The target is the phage head-tail adapter protein from Dielma fastidiosa: METTIQLFNEVSLSYDADGNANIADSRTVFAEVCSIGSNEFYKAAVNGLKASKMFRVFFADYHNENMVLFNHEVQAVYRTYYDEKSDKYELYCNEV

The starting binder is a nanobody (VHH) of 124 residues: QVQLVESGGSLVQPGGSLRLSCAASGRPLNLGVVGWFRQAPGKEREFVAAINLVDGERNYADSAKGRFTLSRDNTKNTVYLQMNSLKPDDTAVYYCAARLSGVGSLEEDEFAYWGQGTQVTVSS

Backbone model:
């Protein structure tokens, strides 16, 4: 599935008194939302990670951000992989 | 908000041992990295050790290698720092720090959550 996501660093994240997330500095990029493979899904579940997604972003769009906002949900990057054939980073994320 | 509470700091003689605890509570609670930093009077805060809670990898500053050991207790959302062979140079306020993401460096500016600190004093 193709969409946009916001990339940001965790230190840009804060929560107001009502519990709403505020992100001081983020970048909107195109991404492909992917299901993770069965091995990655199993490994994530054994480690207790909630609902993992993977986002594929163009190499030029990724500046080593460690957080993703997708569908109003804050996601934490727990693993990255650079796919040389497609020139994209794969960002493996868990819900926080 | 995630809240971190350190405990276990005390006065100990050189060569002694202490076990520090960092208990995490609140929301969000899926922490990616928990680390320990310390600050001696008049000095900059420095990295001591960190554990990646996603894959279990541990990293130690050179000053801590061989003497300090990290562990975790998932039933209590608690990370421990076992400090052995303590020296006067280890005297400092020890801070627990955490972040949600499992990737990135161990520089202190990449940690979003901080405890209030626990005093460790190594003196004869």
């Amino acid at each position: 599935m193709e969409t946009t996501i916001q990339l940001f660093n965790e230190v840009s994240l804060s929560y107001d008194a009502d519990g709403n997330a505020n992100i001081a500095d983020s970048r909107t990029v195109f991404a492909e939302v992917c299901s993770i493979g069965s091995n990655e899904f199993y490994k994530a579940a054994v480690n207790g990670l909630k609902a993992s997604k993977m986002f594929r972003v163009f190499f030029a769009d990724y500046h080593n951000e460690n957080m993703v906002l997708f569908n109003h949900e804050v996601q934490a990057v727990y693993r990255t992989y650079y796919d040389e054939k497609s020139d994209k980073y794969e960002l493996y994320c868990n819900e926080v | 908000q995630v809240q971190l509470v350190e405990s276990g700091g005390s006065l100990v003689q050189p060569g002694g041992s202490l076990r520090l605890s960092c208990a995490a509570s609140g929301r969000p609670l899926n922490l990616g990295v928990v680390g320990w930093f310390r600050q001696a009077p008049g000095k900059e805060r420095e990295f001591v050790a960190a554990i990646n809670l996603v894959d279990g990898e541990r990293n130690y500053a050179d000053s801590a290698k061989g003497r300090f050991t990290l562990s975790r207790d998932n039933t209590k959302n608690t990370v421990y720092l076992q400090m052995n062979s303590l020296k006067p140079d280890d005297t400092a306020v020890y801070y627990c720090a955490a972040r949600l993401s499992g990737v990135g460096s161990l520089e202190e500016d990449e940690f979003a959550y901080w405890g209030q600190g626990t005093q460790v004093t190594v003196s004869s």

Numbering runs sequentially along each chain and follows no antibody scheme. Every structure and binding effect described here is computed rather than measured.

The binder's CDR3 loop lies across the site. Its L100 and S101 form backbone hydrogen bonds to target E10, while S101, G102 and V103 meet the strands carrying target N66 and V77 to R79. In CDR1, P28 rests on target Y15 and V96, and N30 reaches target E95. In CDR2, V54 meets target N47, L49 and Y78. This nanobody is the initial working design, against which each variant is compared unless a better one has replaced it.

The first variant combines L100P and Y113F in CDR3, and its predicted interaction with the target suffers badly. L100 packs against target E10, M67 and V96, whereas Y113 only grazes E10. The variant has no reliable pose. Proline lacks a backbone NH and restricts the chain, so it may disturb the bond to E10, though the swaps cannot be separated.

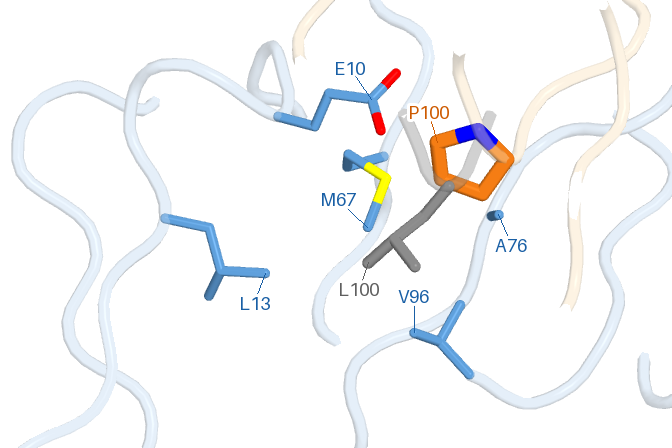
L100P is shown with the old side chain gray, the new one orange, and target residues including E10, M67 and V96 blue. Throughout, dashed lines are the polar contacts of just the one model drawn; the text goes by what most predictions agree on, which may be fewer bonds.

P28V with L100W is predicted to weaken binding. Both original residues touch target V96, and the variant cannot be placed with confidence. Tryptophan may be too bulky here, or CDR1 may miss its rigid proline.

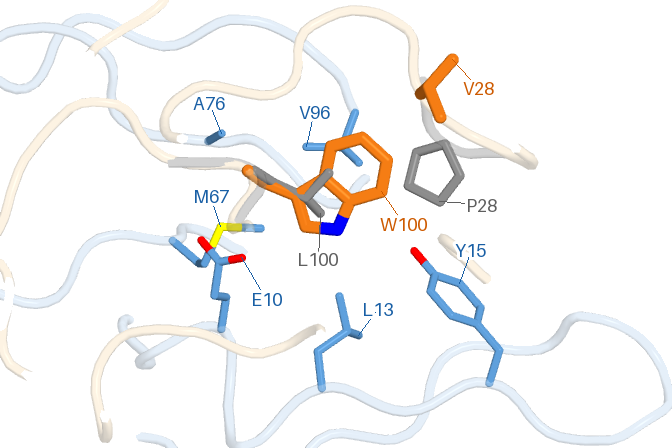
L100W and P28V are shown near target E10, Y15 and V96.

When introduced into this binder, P28K and R99Y severely impair predicted binding. Lysine brings a charge to a position facing the largely nonpolar target Y15 and V96, while CDR3 loses an arginine that brushes target E10 and N66. Either could matter, but there is no dependable pose to consult.

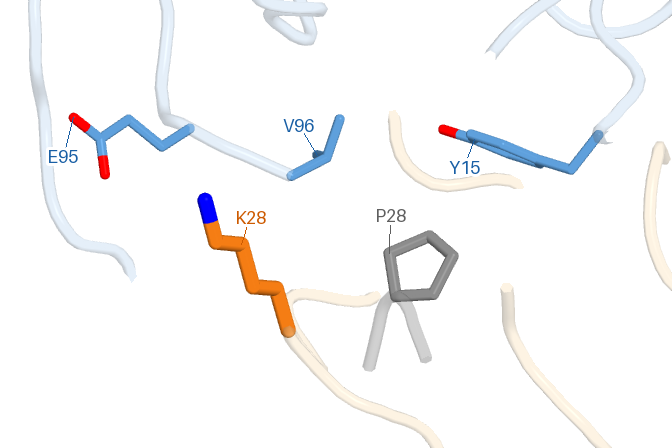
P28K is shown near target Y15, E95 and V96.

As I read the prediction, L100F with Y113E is a loss for binding. Phenylalanine keeps position 100 hydrophobic, but glutamate places a negative charge near target E10. Repulsion is plausible, although the new contacts are uncertain.

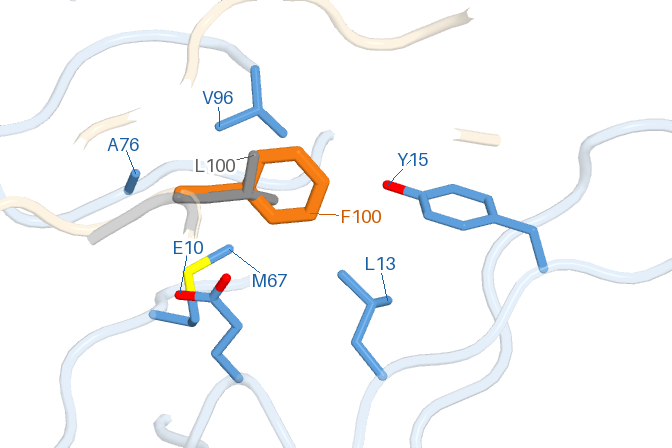
L100F is shown near target E10, Y15, M67 and V96.

With P28M and L100F, the modelled interaction is essentially unaffected, and the starting nanobody stays. M28 makes no lasting contact, while F100 keeps the backbone bond to target E10 and the packing on E10 and V96, losing M67. The ring can evidently fit, which suggests that Y113E contributes to the previous loss.

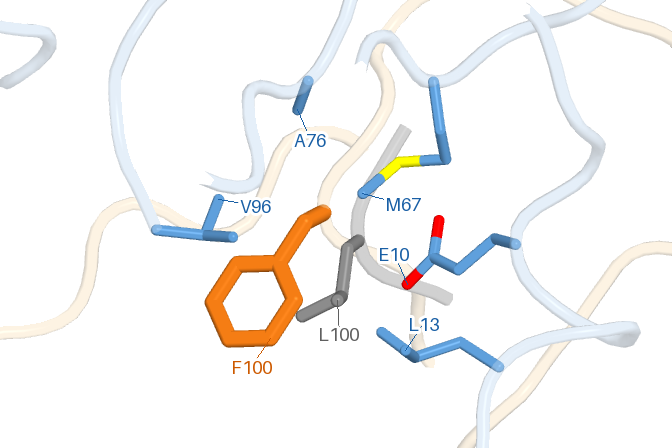
L100F is shown near target E10, M67 and V96.

L100H with E110T strengthens predicted binding, and both swaps enter the working design. H100 retains the backbone bond to target E10 and lies against E10 and V96, giving up M67. Further along CDR3, T110 only skims target V11, as the glutamate does. A polar ring may suit the acidic E10 better than leucine, and shedding a negative charge may help too, but neither swap is tested alone.

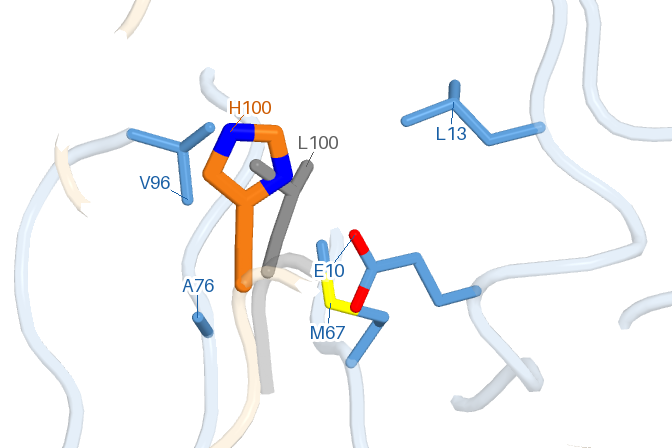
L100H is shown near target E10, M67 and V96.

In this new background, P28I and S101L greatly impair computed binding. P28 rests on target V96, and the S101 hydroxyl hydrogen-bonds to the backbone of target N66 and V77. Leucine cannot make those side-chain bonds, which may be why no convincing pose emerges.

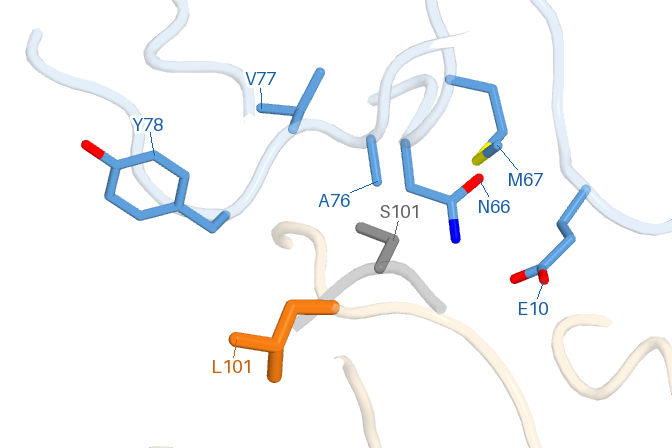
S101L is shown near target E10, N66 and V77.

S101A with F111E is a large predicted loss, and the binder's placement is again uncertain. Alanine removes the serine hydroxyl without adding bulk, hinting that its bonds matter. However, glutamate also replaces a CDR3 aromatic that grazes target V11 and might support the loop.

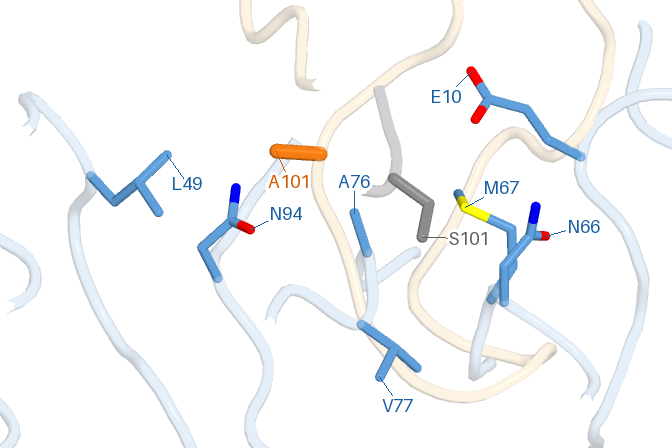
S101A is laid onto the earlier design's pose, near target E10, N66 and V77.

The modelled interaction between the target and the F111S, Y113Q variant suffers greatly. The original rings make only glancing contact with target V11 and E10, too little to explain why the variant finds no clear pose. They may instead help hold CDR3 in shape.

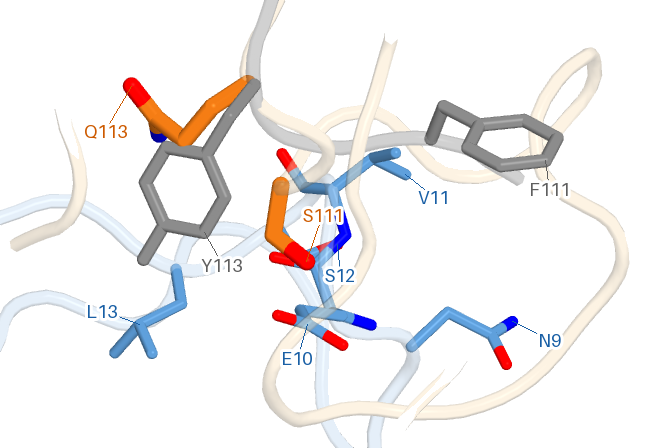
Y113Q and F111S are laid onto the earlier design's pose, near target E10, V11 and L13.

S101R with T110V sharply weakens predicted binding. T110 hardly meets target V11, so suspicion falls mainly on position 101. A long arginine is unlikely to reproduce serine's close bonds to the target backbone, though no trustworthy pose confirms this.

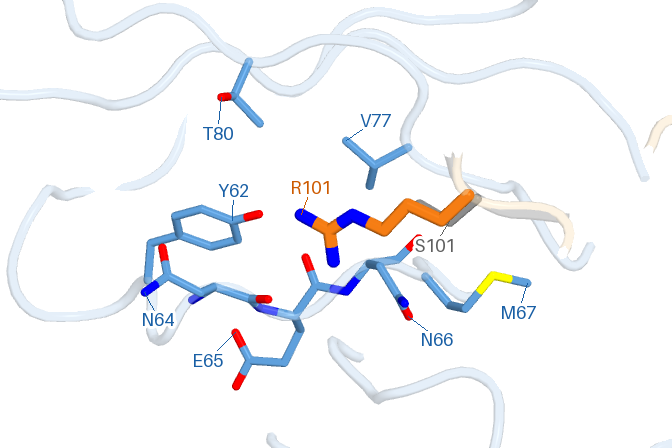
S101R is laid onto the earlier design's pose, near target E65, N66 and V77.

When introduced into CDR3, V103M and D109T have no clear effect on predicted binding, so neither is kept. Methionine holds on to target N66 and V77 but trades Y78 and R79 for T80, while position 109 still just brushes target V11. In CDR1, P28 picks up target Y15 and N30 picks up target V96. The gains and losses seem to balance.

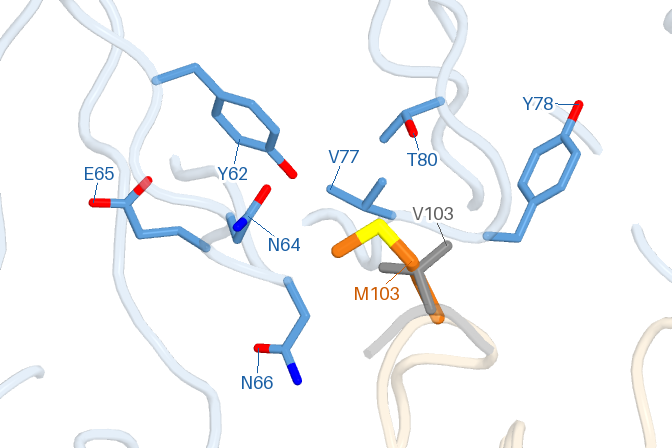
V103M is shown near target N66, V77, Y78 and T80.

To my eye, N30Y with R99N is a heavy loss for modelled binding. Tyrosine replaces the small amide that bonds to the backbone of target E95, and position 99 loses its positive charge near target E10. With the new arrangement unresolved, either could be responsible.

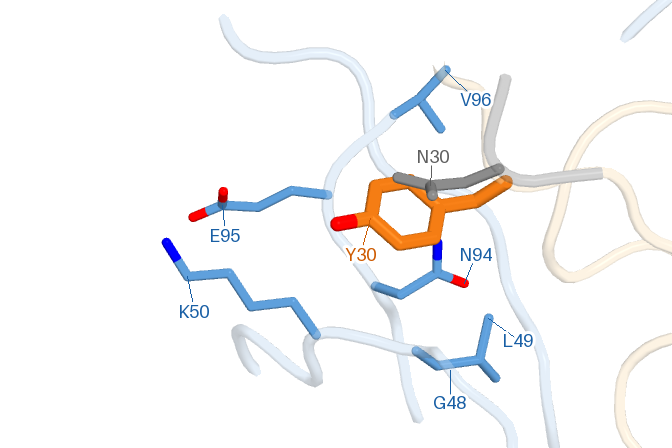
N30Y is laid onto the earlier design's pose, near target L49, E95 and V96.

With R99N and Y113P, the computed interaction suffers severely, and no credible pose results. Both original residues touch target E10 only lightly, so contacts alone do not explain the drop. Arginine's charge may act at a distance, and proline may distort the base of CDR3.

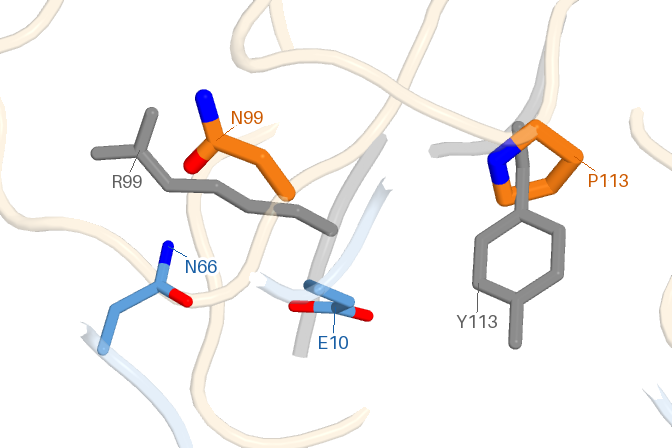
R99N and Y113P are laid onto the earlier design's pose, near target E10 and N66.

R99G with Y113D is expected to weaken binding greatly. The pair removes a positive charge and adds a negative one near the acidic target E10, and glycine may also loosen the loop. This fits the earlier loss with Y113E, but remains an inference because the variant's placement is unclear.

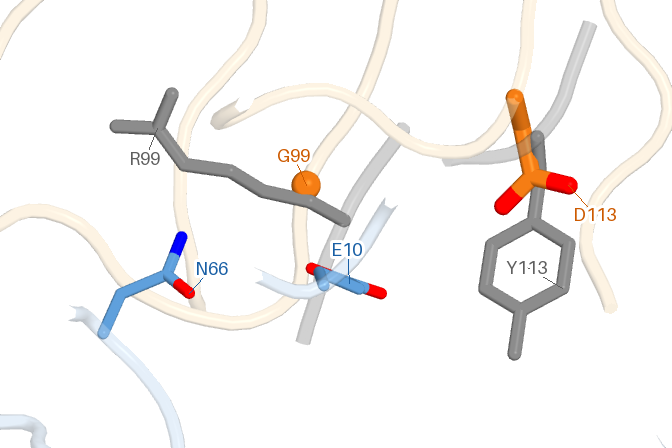
R99G and Y113D are shown near target E10 and N66.

Introduced into the working design, F111Y and A112H impair predicted binding. Y111 grazes target V11 just as phenylalanine does. H112 keeps alanine's contact with target E10, and adds packing against target L13 and a hydrogen bond to its backbone. These contacts do not account for the loss, a reminder that touching more of the target need not improve a design.

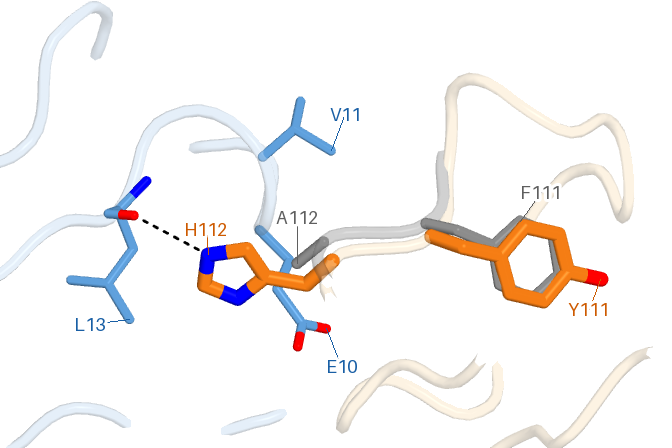
A112H and F111Y are shown near target E10, V11 and L13.

I read H100K with G102E as a large predicted loss, with no settled pose to inspect. Lysine could complement target E10, but lacks the ring that lies against E10 and V96. Glutamate adds bulk and charge where G102 bonds backbone to backbone with target V77. Either might upset this close fit.

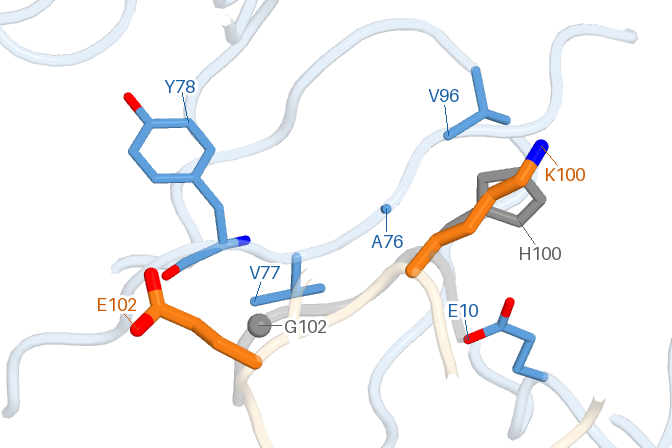
H100K and G102E are shown near target E10, V77, Y78 and V96.

The modelled interaction between the target and the G102P, V103I variant benefits greatly, and both swaps join the working design. P102 gives up glycine's backbone bond to target V77 and rests against target Y78. I103 keeps target N66, V77 and Y78 but loses R79. In CDR2, V54 leaves Y78 and exchanges its hydrogen bond to target N47 for packing. Proline often sits well on an aromatic ring and may stiffen the loop, while isoleucine offers more nonpolar surface, but the credit belongs to the pair.

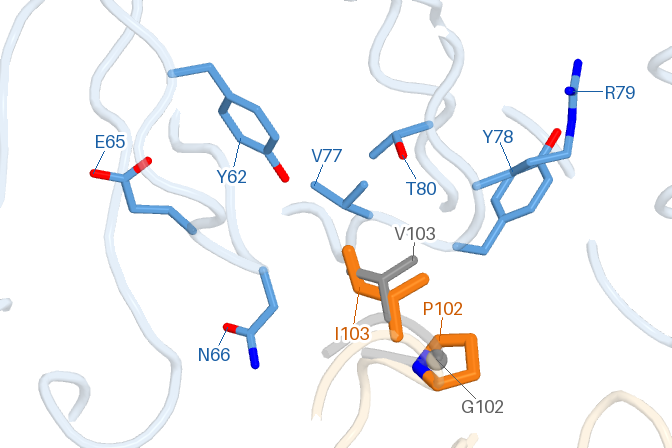
V103I and G102P are shown near target N66, V77, Y78 and R79.

S105G with Y113H strengthens predicted binding, and both swaps are carried forward. Where tyrosine only skims target E10 and L13, H113 hydrogen-bonds to E10. Position 105 in CDR3 makes no persistent contact before or after. Meanwhile A112 gains target V11, V54 loses target N47, and I103 loses target Y78. The new bond is an attractive explanation, though glycine may also help the loop settle.

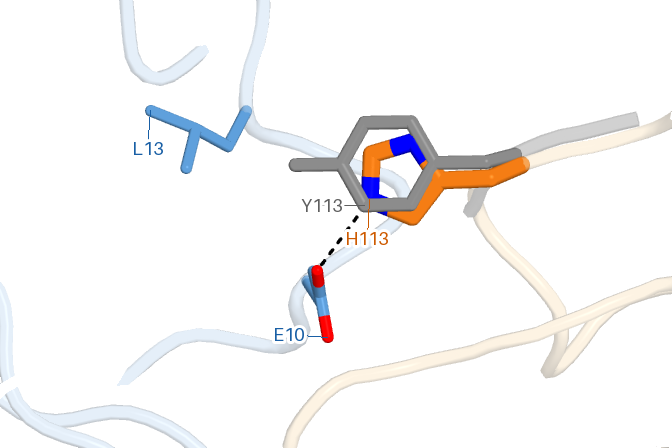
Y113H is shown near target E10 and L13.

The best design overall carries L100H, G102P, V103I, S105G, E110T and Y113H. Its interface is modelled with confidence, and it is predicted to bind far better than the start: QVQLVESGGSLVQPGGSLRLSCAASGRPLNLGVVGWFRQAPGKEREFVAAINLVDGERNYADSAKGRFTLSRDNTKNTVYLQMNSLKPDDTAVYYCAARHSPIGGLEEDTFAHWGQGTQVTVSS

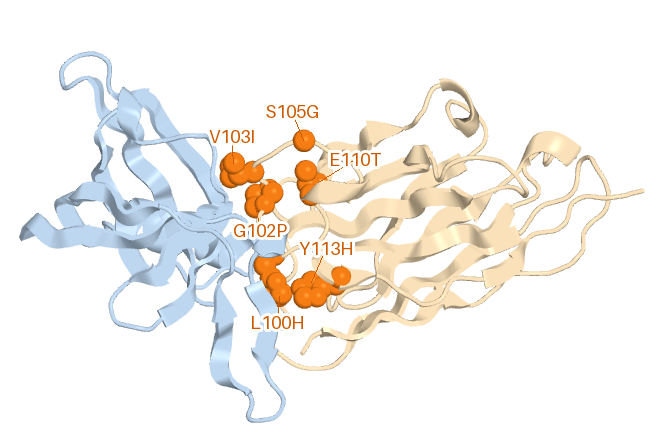
The final complex is shown with the target pale blue, the binder pale orange, and side chains that differ from the start as orange spheres.

Against this target, the predictions favor an interface carried by CDR3, although paired swaps leave each individual preference an inference. Around target E10, they favor rings that can hydrogen-bond, supplied by binder H100 and H113, alongside a small A112. Along target N66, V77 and Y78, they favor the serine hydroxyl at binder position 101, followed by the nonpolar P102 and I103. Outside CDR3, binder Q1, P28 and V54 rest on target Y15, V96 and L49 respectively.

The predictions argue against acidic residues at binder position 113, against proline, tryptophan or lysine at 100, and against glutamate at 102. They also favor keeping R99, S101 and F111, since every variant that replaces one of them fares worse, even though R99 and F111 scarcely meet the target.